Nanobody edits against an ArnR1-like winged helix-turn-helix protein

The target is an ArnR1-like winged helix-turn-helix domain-containing protein from the TACK group.

Target sequence: MTHEYRDRIYIRKDIILKLTEVGELNQTKLLSYCGLNIVKHKEILDDLEAKGFIEKFAEEWGSKSVTKYRVTEKGRQFSKMILEPYEEMFPRRGNKVS

Starting nanobody, numbered sequentially along the chain like the target: QVQLQESGGGLVQAGGSLRLSCAASGRTSGIIIMGWYRQAPGKERELVATIFNNGTPSYADSVRGRFTIARDNAKNTVYLQMNSLNPEDTAVYYCNAVVLYGRRGVLKDYWGQGTQVTVSS

Backbone model:
Amino acid sequence: MTHEYRDRIYIRKDIILKLTEVGELNQTKLLSYCGLNIVKHKEILDDLEAKGFIEKFAEEWGSKSVTKYRVTEKGRQFSKMILEPYEEMFPRRGNKVS
Amino acid sequence: QVQLQESGGGLVQAGGSLRLSCAASGRTSGIIIMGWYRQAPGKERELVATIFNNGTPSYADSVRGRFTIARDNAKNTVYLQMNSLNPEDTAVYYCNAVVLYGRRGVLKDYWGQGTQVTVSS
């Protein structure tokens, strides 16, 4: 059995850490910076928002509005208390040829 | 599997208080977060409050300062103390537990059946 589910938890960590580093990003830039595909990974983004780890907000630019994401305090706590220890215990690696 | 049993909902006048309880049973060792969501008729379910397994709480802005979440580790039970209730707090309140299955790296949500909170003016 592959570890495809583990890849998704590392993706959650990458999203949170990128937003922490940059502050805020629109969906296109966030996915691009994390090397993600909207079709495959939108559900992960939606789940992070639903759990309150990240939040959406609108930024007005003249007559139009741009949707952006930022990390919440809960998201920072989740990364620190859960995701960082998880990766220390289970480092992200595929099947090895060793 | 995790089972969640809510209690404490009911009818209360505006300005009043209510305390919700949620007891977790089953395979509870993997629970990393417990909390409360609510859903009013015709609206999407929204996060109300959560608490990490170490006791760290988090609150939605709409309830901050009025609601308090606490955990009794001995009973695997989380409580939501709701003070200064107003009619906008009327909703079905759902208990939620997030389990991390560490070997697979899977996050899974478990939900209670919901308990009705109705705040009259």
């Amino acid at each position: 059995m592959t570890h495809e589910y583990r890849d998704r938890i590392y993706i959650r960590k990458d999203i949170i850490l990128k937003l922490t580093e940059v502050g805020e990003l629109n969906q296109t830039k966030l996915l691009s910076y994390c090397g993600l595909n909207i079709v495959k990974h939108k559900e992960i983004l939606d789940d992070l928002e639903a759990k309150g780890f990240i939040e959406k907000f609108a930024e007005e630019w003249g007559s139009k509005s741009v949707t952006k994401y930022r990390v919440t305090e809960k998201g920072r706590q989740f990364s620190k208390m859960i995701l960082e220890p998880y990766e220390e215990m289970f480092p992200r690696r595929g099947n090895k040829v060793s | 599997q995790v089972q969640l049993q809510e209690s404490g909902g009911g009818l209360v006048q505006a300005g009043g208080s209510l305390r919700l309880s949620c007891a977790a049973s089953g395979r509870t060792s993997g629970i990393i977060i417990m909390g409360w969501y609510r859903q009013a008729p015709g609206k999407e379910r929204e996060l109300v409050a959560t608490i990490f397994n170490n006791g760290t709480p988090s609150y939605a802005d709409s309830v901050r300062g009025r609601f308090t979440i606490a955990r009794d580790n001995a009973k695997n039970t989380v409580y939501l103390q709701m003070n200064s209730l107003n009619p906008e707090d009327t909703a079905v309140y759902y208990c939620n537990a997030v389990v991390l299955y560490g070997r697979r790296g899977v996050l899974k949500d478990y939900w209670g059946q919901g308990t009705q909170v109705t705040v009259s003016s």

All structures and binding outcomes here are computed predictions, not measurements.

The first mutant changes nanobody threonine 56 to valine and leucine 107 to valine, and predicted affinity falls. In CDR2, Val56 settles against target Met81, which threonine only grazed. In CDR3, the shorter Val107 keeps target Arg12 and picks up Lys51 but gives up Ile9. Framework Tyr37 also loses its hydrogen bond to the target's Ala50 backbone. These losses may outweigh the gains, and the starting design remains the incumbent.

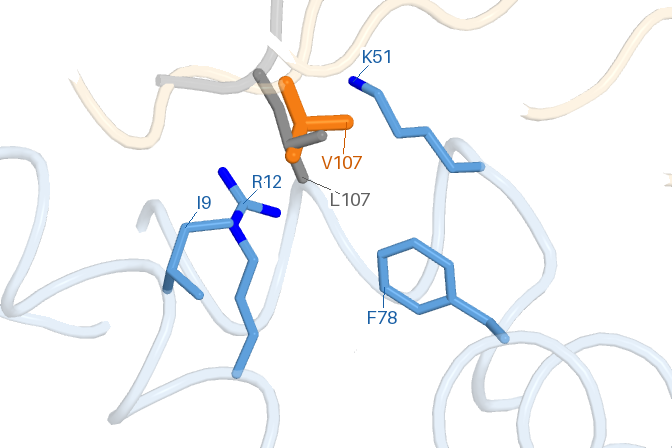
Leucine 107 to valine, with the old side chain gray, the new one orange, and target Ile9, Arg12, Lys51 and Phe78 blue. Dashes in these pictures mark polar contacts in a single prediction; the text follows the consensus of the predictions, so the two can differ.

Changing serine 58 to glycine and arginine 104 to lysine gives a much lower predicted affinity. Ser58 in CDR2 lay against target Lys74, while Arg104 in CDR3 only brushed target Tyr5, Arg6 and Tyr86. Glycine removes a side chain and loosens the backbone, but the mutant cannot be placed reliably, so the cause is uncertain.

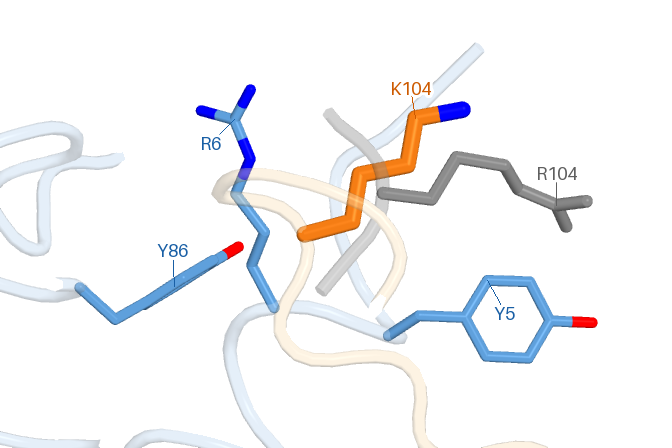
Arginine 104 to lysine, overlaid on the earlier pose, near target Tyr5, Arg6 and Tyr86.

With isoleucine 33 to leucine and valine 98 to threonine, predicted binding is improved. Leu33 in CDR1 keeps target Phe53 and now also reaches Lys74, perhaps because leucine branches farther from the backbone. Thr98 in CDR3 rests on target Lys51 as the similarly shaped valine did. Neither edit can be credited alone, and both enter the incumbent.

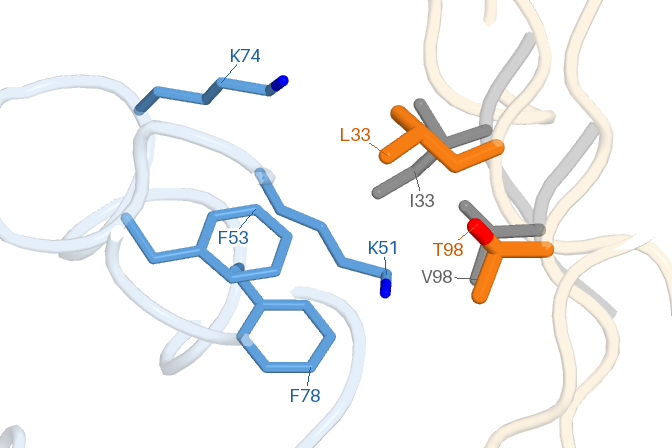
Isoleucine 33 to leucine and valine 98 to threonine, with target Lys51, Phe53, Lys74 and Phe78.

The mutant carrying leucine 107 to phenylalanine and aspartate 109 to glutamate is expected to be a far weaker binder. Phe107 adds target Phe78 to its Ile9 and Arg12 contacts. Glu109 in CDR3 keeps the salt bridge to target Lys51 and remains near the like-charged Asp47. Ser58 slips off target Lys74, so the larger side chains may shift the nanobody, though the contacts hardly explain so large a drop.

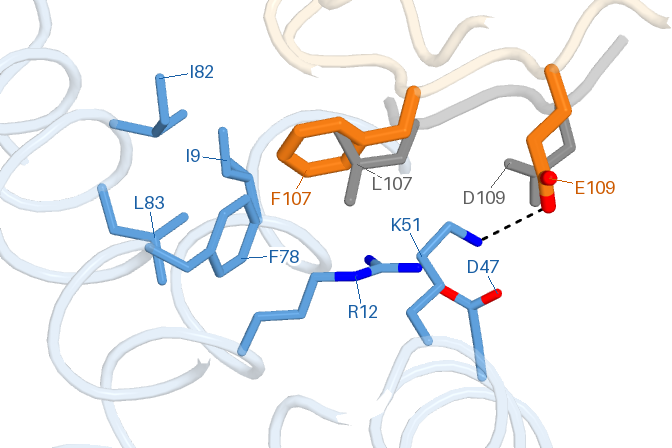
Leucine 107 to phenylalanine and aspartate 109 to glutamate, with target Ile9, Arg12, Asp47, Lys51 and Phe78.

Serine 58 to leucine with aspartate 109 to asparagine sharply reduces predicted binding. No dependable pose emerges. Leucine puts bulk where a small side chain met target Lys74. Neutral asparagine should ease repulsion from target Asp47, but it cannot form the salt bridge to Lys51.

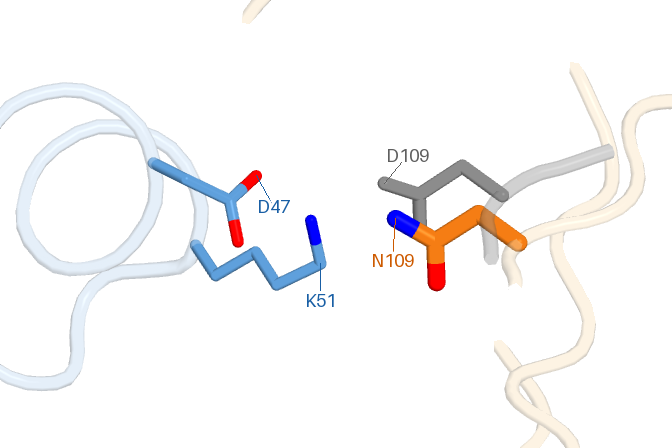
Aspartate 109 to asparagine, beside target Asp47 and Lys51.

Predicted affinity falls steeply for leucine 33 to histidine with threonine 98 to serine. The mutant's placement is too uncertain to read contacts from. Histidine brings a polar ring where leucine met target Phe53 and Lys74, and serine removes a methyl group beside target Lys51, so weaker nonpolar packing is plausible.

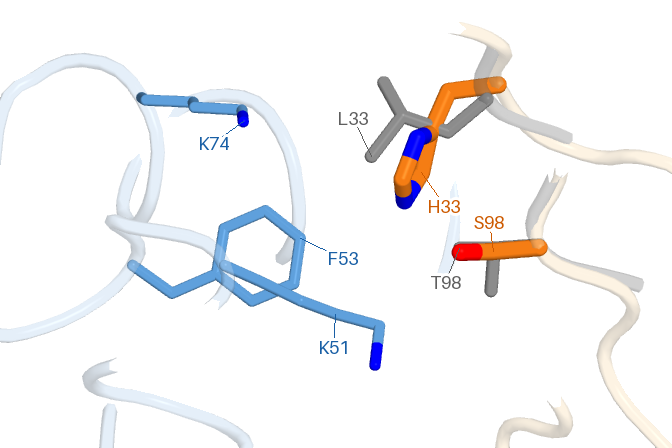
Leucine 33 to histidine and threonine 98 to serine, overlaid on the earlier pose, with target Lys51, Phe53 and Lys74.

Threonine 98 to glycine with valine 106 to isoleucine is expected to make a much weaker binder. Ile106 in CDR3 finds target Tyr5, and Thr56 meets target Gln77. However, Gly98 has no side chain to lay against target Lys51, and Leu107 leaves target Ile9 and Arg12, suggesting that CDR3 has lost some support.

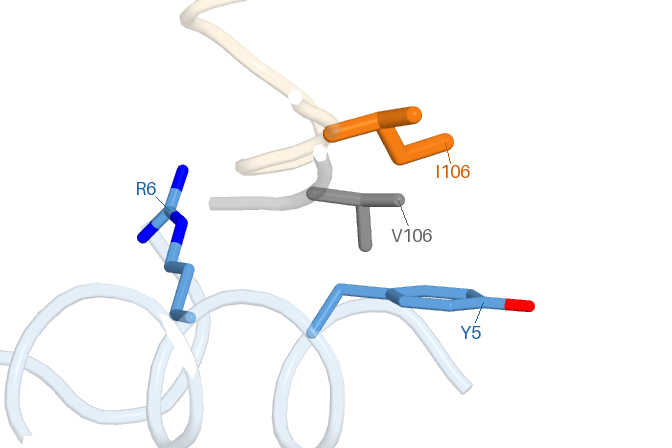
Valine 106 to isoleucine, near target Tyr5 and Arg6.

For serine 58 to tyrosine with glycine 105 to glutamine, predicted affinity is far lower. Tyr58 still touches target Lys74. Gln105 in CDR3 lies against target Tyr5, Ile9 and Tyr86, but the backbone hydrogen bond that glycine made to Tyr86 is gone. The new packing may come at the price of a loop shape that glycine allows.

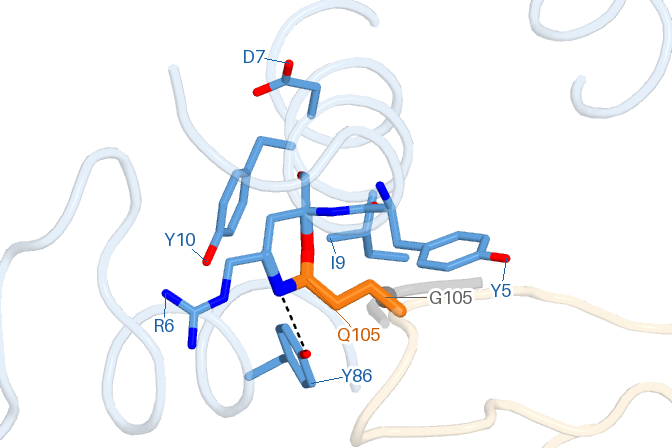
Glycine 105 to glutamine, among target Tyr5, Arg6, Ile9 and Tyr86.

Pairing arginine 104 to lysine with aspartate 109 to glutamine greatly reduces predicted binding. The model finds no convincing arrangement. Arg104 only skimmed target Arg6 and Tyr86, whereas glutamine forfeits the salt bridge to target Lys51. Charge alone cannot explain the results at 109, though, since the glutamate mutant kept it and also fared poorly.

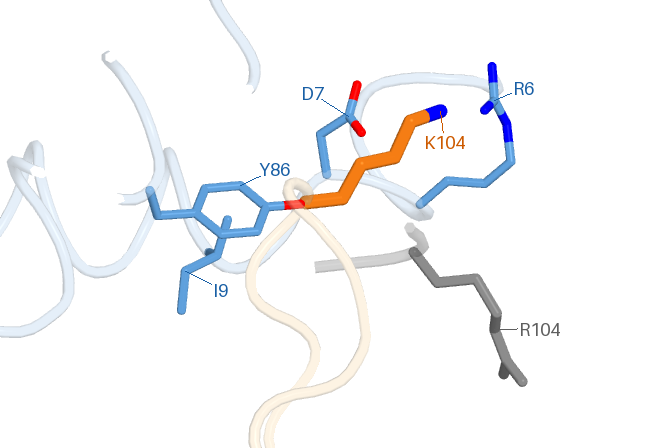
Arginine 104 to lysine, overlaid on the earlier pose, near target Arg6, Asp7, Ile9 and Tyr86.

When threonine 56 to histidine accompanies glycine 105 to valine, predicted affinity drops a long way. The pose is again unresolved. Thr56 was only loosely near target Gln77 and Met81, while Gly105 bonded to target Tyr86 through its backbone. Valine, like glutamine, may restrict a loop that needs glycine's freedom.

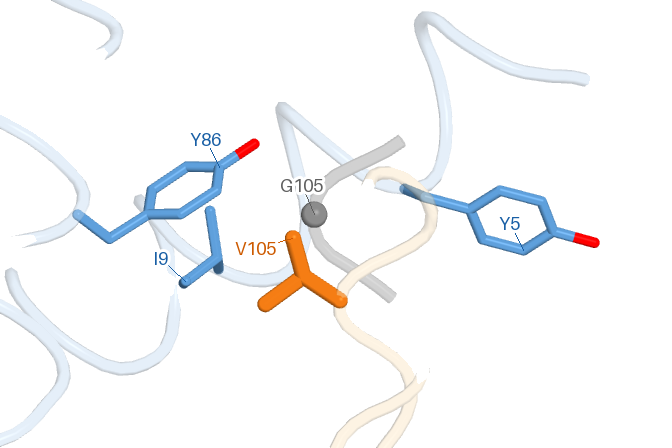
Glycine 105 to valine, near target Tyr5, Ile9 and Tyr86.

Threonine 56 to asparagine with lysine 108 to proline yields a much lower predicted affinity. Asn56 makes firmer contact with target Met81, and Arg103 gains target Phe90 and a backbone hydrogen bond to Tyr86. Neither residue at 108 touches the target consistently. The contacts do not explain the result, although proline could strain CDR3.

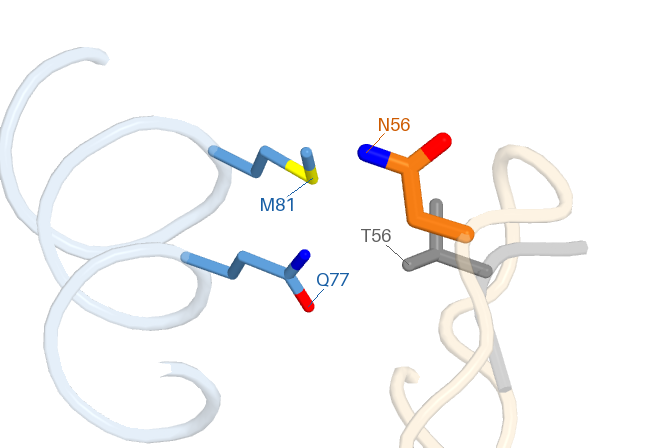
Threonine 56 to asparagine, beside target Gln77 and Met81.

Predicted affinity rises with threonine 50 to serine and glycine 102 to lysine. Ser50 in CDR2 preserves the hydroxyl group and the hydrogen bond to target Lys74. Lys102 in CDR3 keeps the backbone bond to target Tyr86 and adds packing against Tyr86 and Phe90, probably because its long hydrocarbon stem suits aromatic rings. This mutant becomes the incumbent.

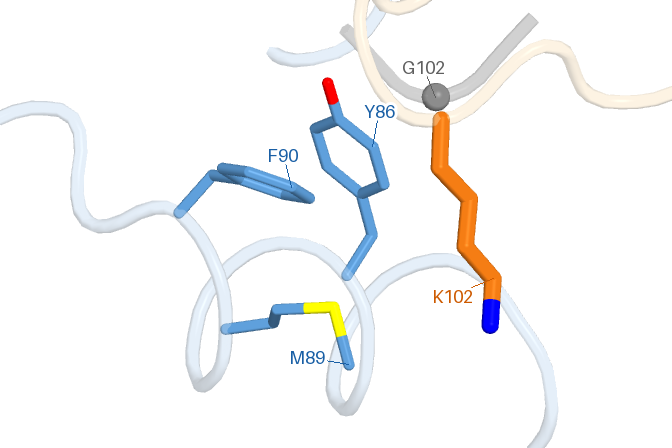
Glycine 102 to lysine, with target Tyr86, Met89 and Phe90.

The mutant with threonine 98 to leucine and arginine 103 to isoleucine is expected to be a stronger binder. Leu98 stays on target Lys51, offering it more nonpolar surface. Ile103 in CDR3 retains the backbone hydrogen bond to target Arg6, drops a positive charge near that arginine, and gains target Phe90. Gly105 loses its bond to target Tyr86, so that bond appears dispensable. Both edits pass into the incumbent.

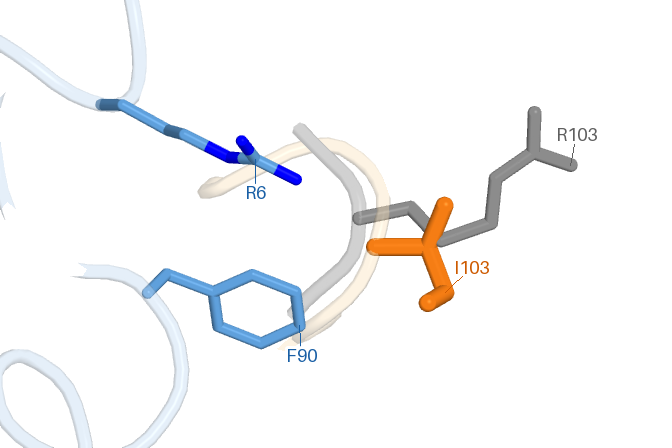
Arginine 103 to isoleucine, with target Arg6 and Phe90.

With leucine 98 to aspartate and lysine 102 to glycine, predicted binding is heavily reduced. Asp98 gains a salt bridge to target Lys51, but Gly102 keeps only its backbone bond to target Tyr86, and both it and Ile103 lose target Phe90. The new charge pair apparently cannot make up for the missing packing.

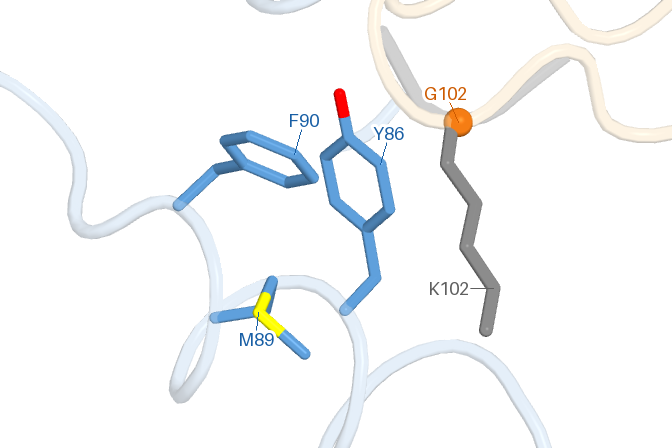
Lysine 102 to glycine, with target Tyr86, Met89 and Phe90.

Serine 50 to threonine with arginine 104 to serine leaves predicted binding essentially unchanged. Thr50 keeps the hydrogen bond to target Lys74 and adds some packing there. Ser104, like arginine, remains at the fringe near target Thr2, Tyr5 and Arg6. Arginine thus seems unnecessary here, and the earlier gain more likely came from Lys102 than from Ser50. The incumbent stays.

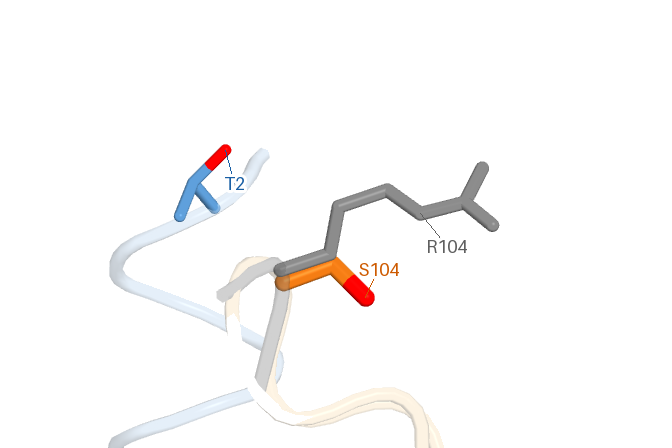
Arginine 104 to serine, near target Thr2.

For isoleucine 32 to leucine with leucine 98 to proline, predicted affinity falls markedly. Leu32 in CDR1 still meets target Ile82, and Pro98 still meets target Lys51, but CDR3 contacts are reshuffled. Leu100 gains target Ile9, Lys102 gains Met89 and Gly105 recovers Tyr86, while Ile103 loses target Arg6 and Phe90 and Val106 loses Tyr5. Proline may be distorting the loop from its base.

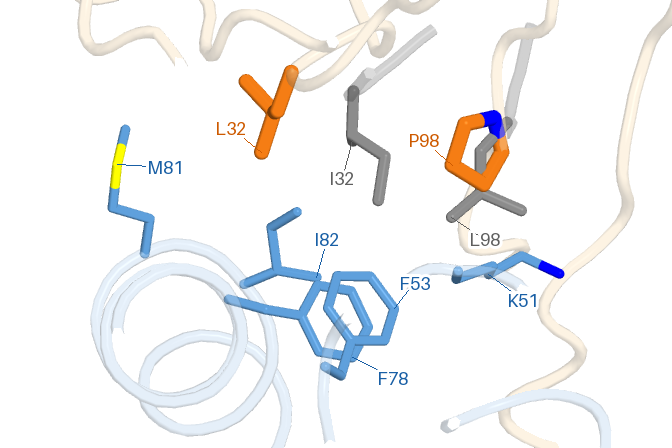
Isoleucine 32 to leucine and leucine 98 to proline, with target Lys51, Phe53, Phe78, Met81 and Ile82.

The best design overall carries isoleucine 33 to leucine, threonine 50 to serine, valine 98 to leucine, glycine 102 to lysine and arginine 103 to isoleucine. Its interface is confidently modelled, and it is expected to be a far stronger binder than the starting nanobody.

Final sequence: QVQLQESGGGLVQAGGSLRLSCAASGRTSGIILMGWYRQAPGKERELVASIFNNGTPSYADSVRGRFTIARDNAKNTVYLQMNSLNPEDTAVYYCNALVLYKIRGVLKDYWGQGTQVTVSS

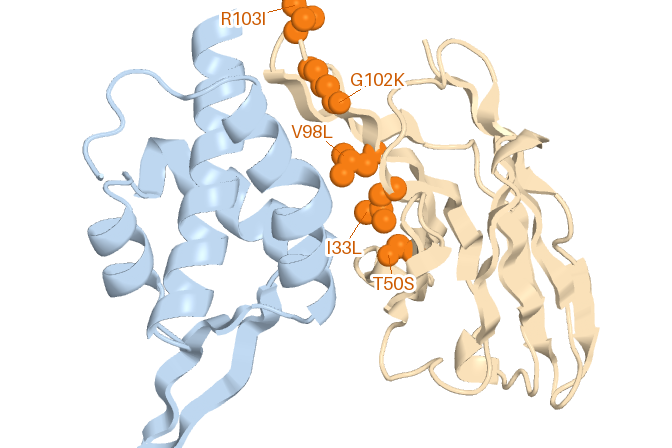
The final complex, with the target pale blue, the nanobody pale orange, and side chains that differ from the start as orange spheres.

The predictions favor nonpolar packing on this target, supported by a few polar anchors. Nanobody Phe52 covers the helical surface of target Lys74, Gln77, Phe78 and Met81, with Ile32 on target Ile82 and Leu33 on target Phe53 and Lys74. Target Lys74 also suits serine or threonine at 50 and serine at 58. Target Lys51 is best served by leucine at 98 and aspartate at 109, with framework Leu47 alongside.

In CDR3, the favored side chains are Leu100 on target Tyr86, a long Lys102 across target Tyr86 and the loop residue Phe90, and a hydrophobic Ile103 on Phe90. The backbone at 102 and 103 bonds to target Tyr86 and Arg6, while Val106 and Leu107 rest on target Tyr5 and Arg12.

Because edits came in pairs, the cautions are tentative. The predictions disfavor histidine at 33, glycine, serine, aspartate or proline at 98, lysine at 104, proline at 108, and the replacements tried for Thr56, Ser58, Gly105, Leu107 and Asp109. An added contact seems to help only when the existing fit is largely preserved.